Mutations in a minibinder against a Nevskia Lrp/AsnC family transcriptional regulator

The target was an Lrp/AsnC family transcriptional regulator from Nevskia.

Target sequence: MRAELDRTDLRMLDELQRNGRIAVVELADKVALSPTACQRRLKKLEDSGVIGRYTAVLNPAALGLGIEAFVRVAIERQSKDATQAFEAAIRARPEVRACYVMTGDLDFLLHVQVADLAAFAEFSMRVLIGLPGVKDVRSSLVLEAIKRDEGLALVG

Starting binder sequence: GKKKVKVTAELNEEGLTEREKKVARKFAEDAVQMLQYKIDNGKIKLEGKEKRVRYSPSVEIREREVDQ

Here is the predicted structure of the unmutated complex.
């Protein structure tokens, strides 16, 4: 069942997705609530699961992670066991930030972050080819990020 | 720019399966494109007149200063 959100809830969520460390007093002021009322609403949003989690967004370049890639992978879907083995292997790889089952002629889309081209060469030419059931690998390196994830549009 | 840098790849496909050749070729194309892009936009700089980096037994990439 979808949570019932009013305009104030949406304004709070919009502020929070821009600054998850915003002080409750400051958030309350921005949405015209008392701090007590704001804190009550915030707890409700957290308890309901509308707010999934809090995290920090890191700068990969500052951490020496200079290569970002999106990799399409097709596997041989001969059995449920083979697919599960691939998925387990992907979950174990820290280079893979995200992995999605996709429509179309390739099965998976991986979001990969590694230090440099040498690391990506090893990942793409050795690691991925060696995973269970891999039939085809098609990668693309990110040249430039024009727009990063800026949060959800909260209309309505 | 006064001097131009050209990025190229050399492939050694000996002993590779067709699947491995495909991945190696794609990596080489992508790496060349990315390095050329970064050089052209001043994100990285060639030290000296030439740089060679071997990324696998099958792929070597060369950055070379050329006259323009």
């Amino acid at each position: 069942m979808r949570a019932e959100l009013d305009r104030t809830d949406l304004r709070m969520l919009d502020e929070l997705q821009r600054n998850g460390r915003i002080a409750v007093v400051e958030l309350a002021d921005k949405v015209a609530l008392s701090p007590t009322a704001c804190q009550r609403r915030l707890k409700k949003l957290e308890d309901s699961g509308v707010i999934g989690r809090y995290t920090a967004v890191l700068n990969p370049a500052a951490l020496g992670l200079g290569i970002e890639a999106f990799v399409r992978v097709a596997i041989e879907r001969q059995s449920k066991d083979a697919t599960q083995a691939f998925e387990a292997a992907i979950r174990a790889r820290p280079e893979v930030r995200a992995c999605y089952v996709m429509t179309g002629d390739l099965d998976f889309l991986l979001h990969v972050q590694v230090a440099d081209l040498a690391a990506f060469a090893e990942f793409s030419m050795r690691v991925l080819i060696g995973l269970p059931g891999v039939k085809d690998v098609r990668s693309s390196l990110v040249l430039e990020a024009i727009k990063r994830d800026e949060g959800l549009a909260l209309v309505g | 720019g006064k001097k131009k840098v050209k990025v190229t790849a050399e492939l050694n496909e000996e002993g590779l399966t067709e699947r491995e050749k495909k991945v190696a070729r794609k990596f080489a194309e992508d790496a060349v494109q990315m390095l050329q892009y970064k050089i052209d936009n001043g994100k990285i700089k060639l030290e000296g007149k030439e740089k060679r980096v071997r990324y696998s037994p099958s792929v070597e990439i060369r950055e070379r200063e050329v006259d323009q």

All structures and outcomes here were computed predictions, with no measured affinities behind them.

K26N, in the binder's helix, made the modelled interaction much stronger than in the starting design. Lysine had hydrogen bonded to the backbone of target S139, and asparagine kept that bond while also engaging the serine's side chain. Its short amide can both donate and accept hydrogen bonds, which probably suited this target strand. This design became the current lead.

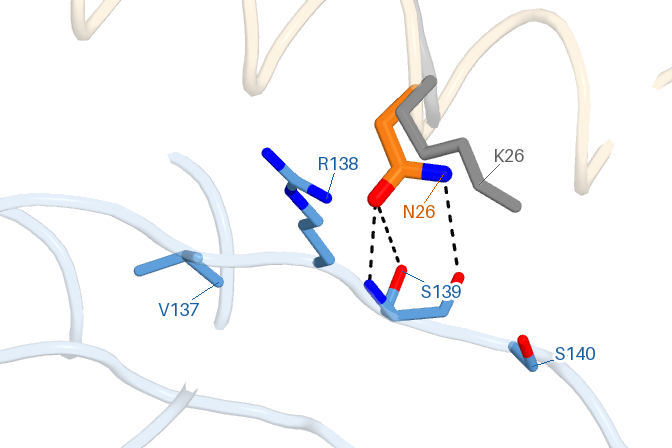
K26N beside target V137, R138, S139 and S140, with the old side chain in gray, the new one in orange and target residues in blue. Each close-up shows one of several predicted models, with close polar atoms joined by dashes; the discussion ignores those that don't recur across predictions.

Y37G left predicted binding about the same and was not kept. The tyrosine, farther along the helix, had rested against target L143 and hydrogen bonded to target E144, while glycine made no lasting contact. Those interactions apparently added little.

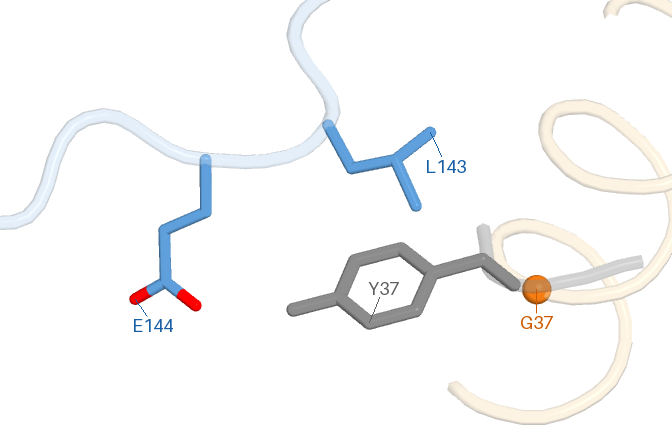
Y37G with target L143 and E144.

S58T, in a binder loop, was predicted to be tolerated, with no gain over the current lead. Serine had only grazed target M125. Threonine lost that touch, and binder S56 also came away from M125, suggesting that neither contact mattered much.

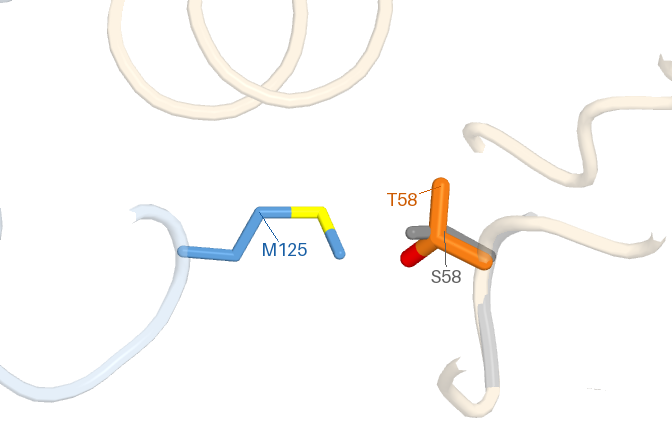
S58T near target M125.

The F27I design came out far behind in the prediction. From the middle of the helix, phenylalanine had covered target L117, F120, A121 and M125, whereas isoleucine reached only A121 and M125. Binder A24 gained contact with M125 as binder S56 and V59 lost it. The smaller, branched side chain probably could not span this hydrophobic patch, and F27 stayed.

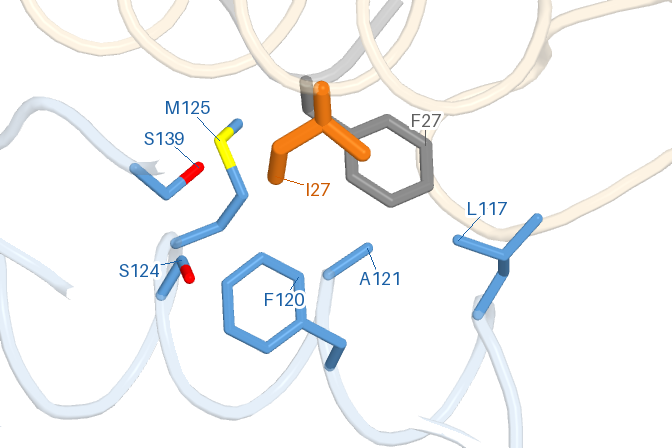
F27I among target L117, F120, A121 and M125.

N26H was predicted to diminish binding. Histidine lay against target R138 and hydrogen bonded to it, but gave up asparagine's bonds to target S139, and binder V23 lost touch with target S124. Together with the lysine result, this suggested that position 26 did best when engaging both the backbone and side chain of S139.

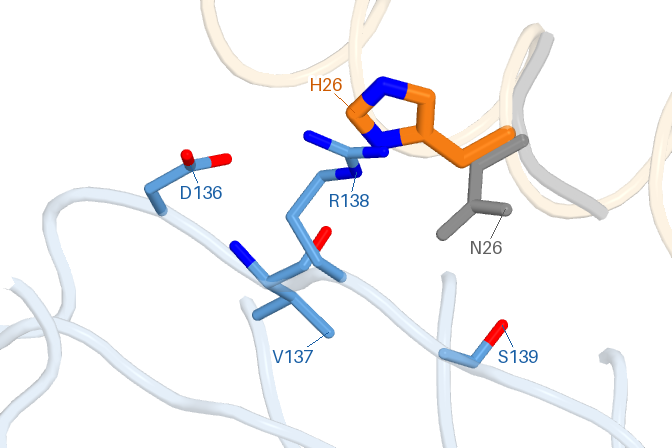
N26H alongside target D136, V137, R138 and S139.

With Y55F, in the binder's second strand, the modelled interaction held steady and the current lead stood. Both rings contacted target L117, A118 and A121, so the hydroxyl seemed dispensable. The salt bridge from binder K22 to target D136 also disappeared, at no evident cost.

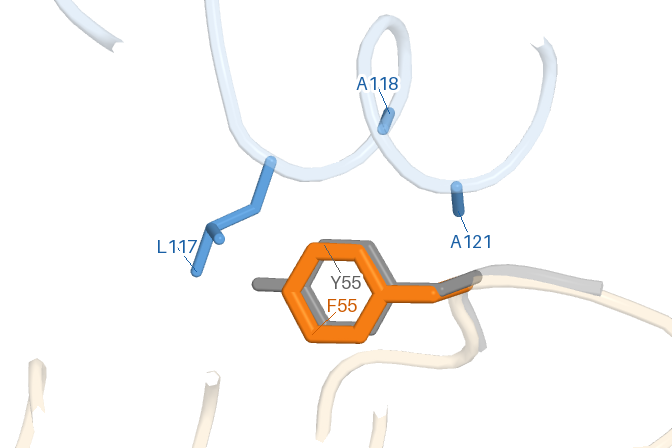
Y55F facing target L117, A118 and A121.

V23Q+M34L+V59S was predicted to be severely damaging. In the current lead, binder V23 sat against target S124, M125 and I129, binder M34 against target I67, L117, L141 and L143, and binder V59 against target M125. The mutant could not be placed reliably on the target, so its contacts were unknown. Putting polar groups on a greasy surface was a plausible cause, but no single mutation could be blamed.

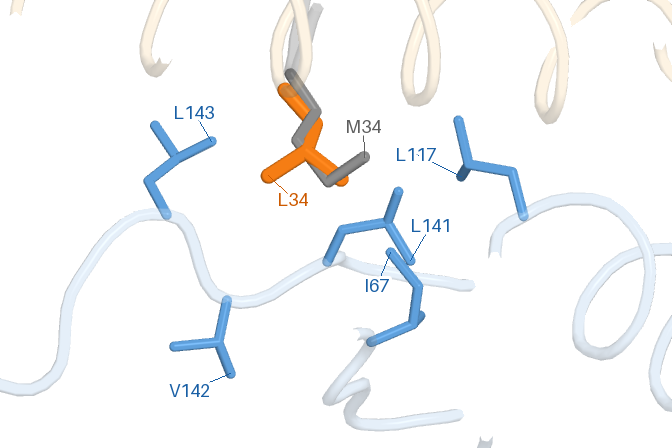
M34L with target I67, L117, L141 and L143.

R19L, near the start of the helix, came out ahead in the prediction. Arginine had hydrogen bonded to the backbone of target I129 and V134 and leaned on I129 and K135. Leucine traded those bonds for close contact with target I129, V134, K135 and D136. A compact hydrophobic group may have fitted there at less cost than a long, flexible, charged one. R19L joined K26N in the current lead.

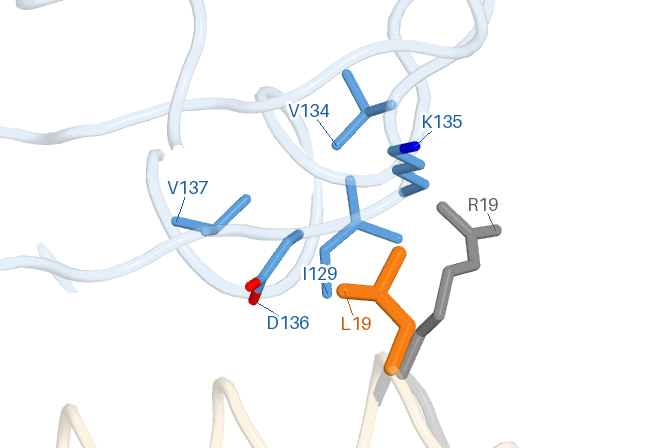
R19L beside target I129, V134, K135 and D136.

Y55F, tried again on this background, made no real difference to predicted binding and was left out. Phenylalanine once more preserved tyrosine's contacts with target L117, A118 and A121.

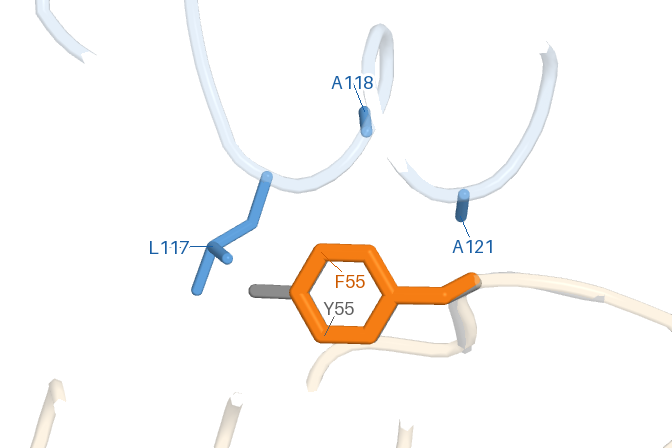
Y55F next to target L117, A118 and A121.

The modelled interaction got much weaker with A31L+Q33R+K38Y, all in the helix. Leucine still touched target L117, arginine lost glutamine's faint contact with target L143, and tyrosine hydrogen bonded to the L143 backbone where lysine had only brushed target G66. Binder N26 gained contact with target R138, but binder F27 and L35 lost L117, and binder V23 lost target S124. The bulkier residue at 31 may have wedged the helix away, although this design did not isolate it.

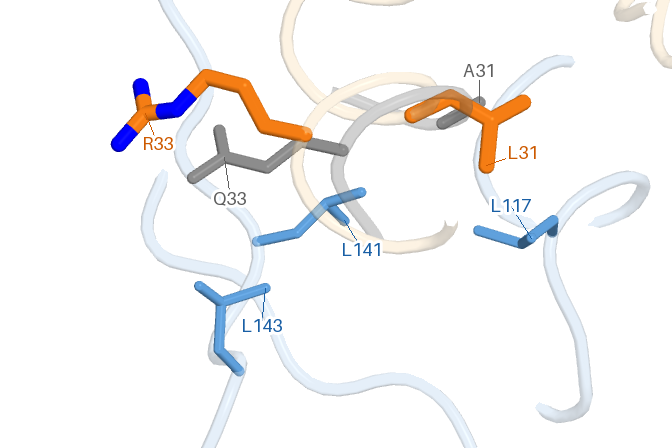
A31L and Q33R with target L117, L141 and L143.

A31G fell behind the current lead in the prediction. Alanine's methyl group had nestled against target L117, while glycine only skimmed L117 and L141, and binder Y55 lost target A121. Poorer packing and glycine's tendency to destabilize helices could both have contributed.

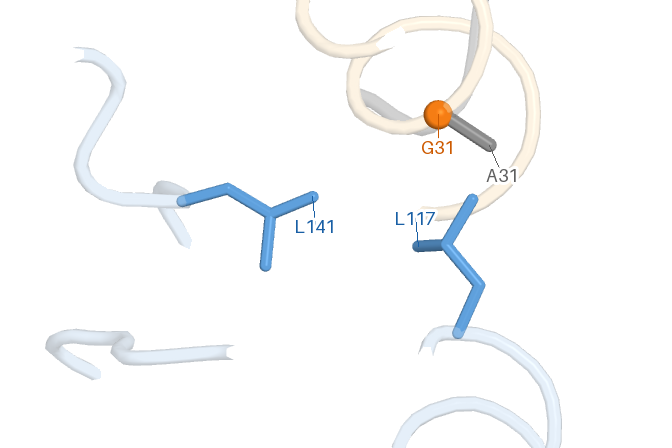
A31G near target L117 and L141.

L19A+F27D+L35F was predicted to diminish binding sharply. No dependable model of the complex emerged to compare with the old contacts, which placed binder L19 around target I129 and V134, binder F27 on the patch around target F120, and binder L35 on target L117. Burying a charged aspartate in place of F27 would probably be costly, but its effect could not be separated from the others.

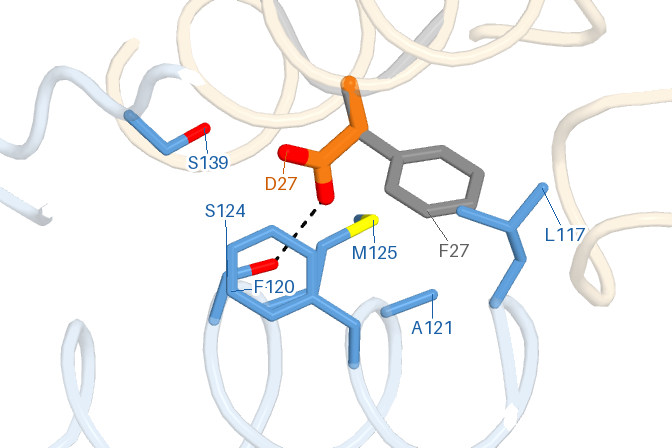
F27D among target L117, F120, A121 and M125.

Q33K came out level in the prediction and was not adopted. Lysine, like glutamine, made only glancing contact with target L143, so the added charge presumably had little to act on.

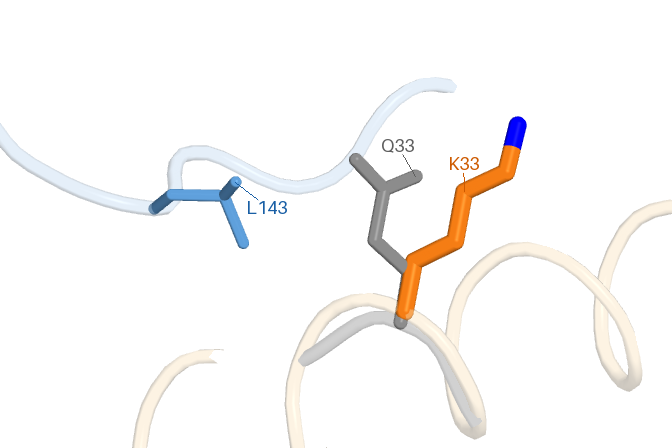
Q33K beside target L143.

A24S+L35I+Y55N was predicted to be tolerated, leaving the current lead in place. Serine sat more firmly against target M125 than alanine had, and isoleucine kept leucine's contact with target L117. Asparagine held L117 but lost target A118 and A121, while binder V59 left M125. Either the lost contacts were minor or the changes offset one another.

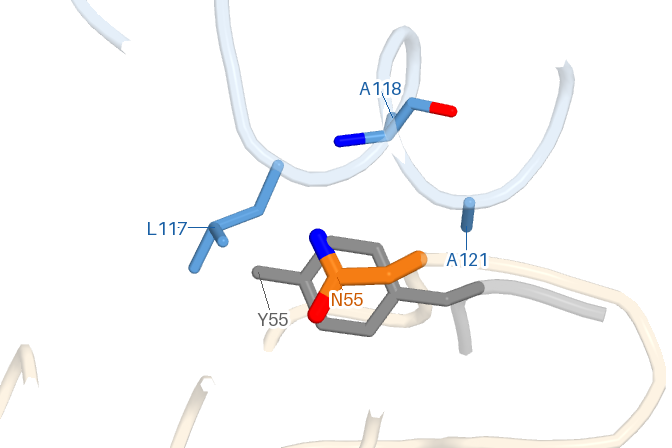
Y55N with target L117, A118 and A121.

Q33M neither strengthened nor weakened the modelled interaction appreciably, and glutamine stayed. Methionine scarcely reached target L143 either, so its greater hydrophobicity seemed to go unused.

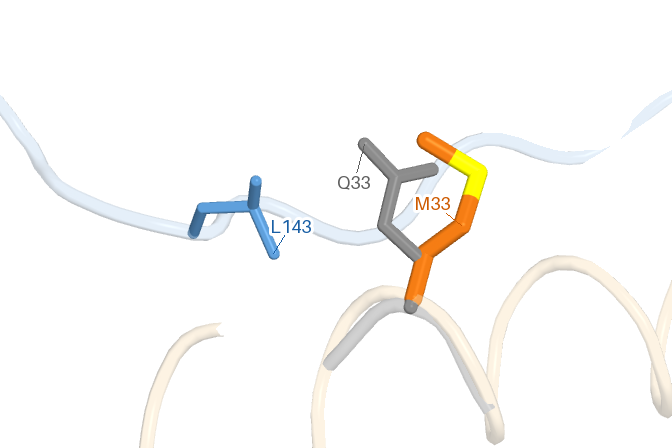
Q33M near target L143.

L19F made the modelled interaction weaker. The ring retained leucine's contacts with target I129, V134, K135 and D136 and added V137, but binder V23 lost contact with target S124 and V137. Phenylalanine may have been large enough to displace its neighbor on the helix, so that a gain at one position cost more at another.

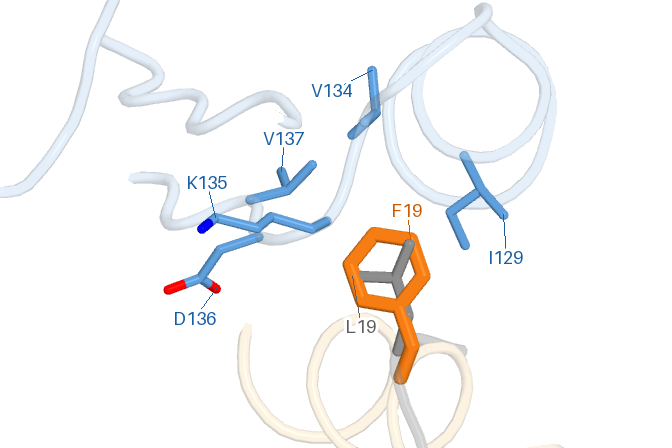
L19F among target I129, V134, K135, D136 and V137.

M34Y+I44K+Y55L was predicted to boost binding and became the current lead. Tyrosine covered target I67, L117, L141 and L143 as methionine had, and binder loop position 44 made no lasting target contact before or after. Leucine at 55 kept target L117 and A118 but lost A121. Elsewhere, binder K38 gained a hydrogen bond to the backbone of target L143, and binder S56 and V59 left target M125. A rigid ring at 34 may have filled its site better, and the new bond may have helped, but the gain could be credited only to the combination.

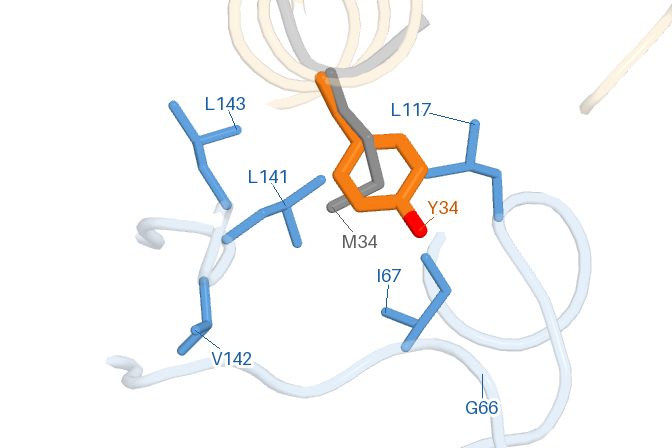
M34Y facing target I67, L117, L141 and L143.

The best design overall carried R19L+K26N+M34Y+I44K+Y55L. It came out far ahead of the start in the prediction, with a confidently modelled interface.

Final binder sequence: GKKKVKVTAELNEEGLTELEKKVARNFAEDAVQYLQYKIDNGKKKLEGKEKRVRLSPSVEIREREVDQ

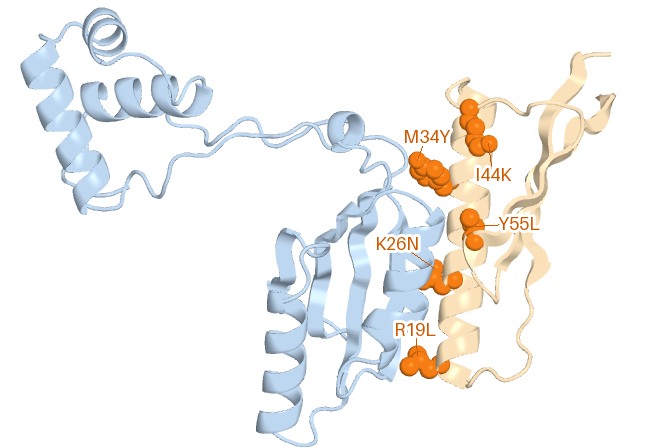
The whole final complex, with the target in pale blue, the binder in pale orange and the side chains that differ from the start as orange spheres.

Against this target, the predictions favored a binder helix with a closely fitted hydrophobic face and a polar edge. On that face they preferred leucine at 19 near target I129 and V134, phenylalanine at 27 across target L117, F120, A121 and M125, and alanine at 31 against L117. The best design also had valine at 23 against target M125 and I129, and tyrosine at 34 over target I67, L141 and L143, though neither position was varied alone. Along the edge, they favored asparagine at 26 bonding to both the backbone and side chain of target S139, which binder D30 also engaged.

Binder positions 33, 37, 55 and 58 appeared forgiving. The changes to avoid, going by the predictions, were arginine or phenylalanine at 19, lysine or histidine at 26, loss of the ring at 27 and glycine at 31. Bulk at 31 and polar or charged groups on the hydrophobic face also looked unfavorable, though that evidence came only from combined mutations.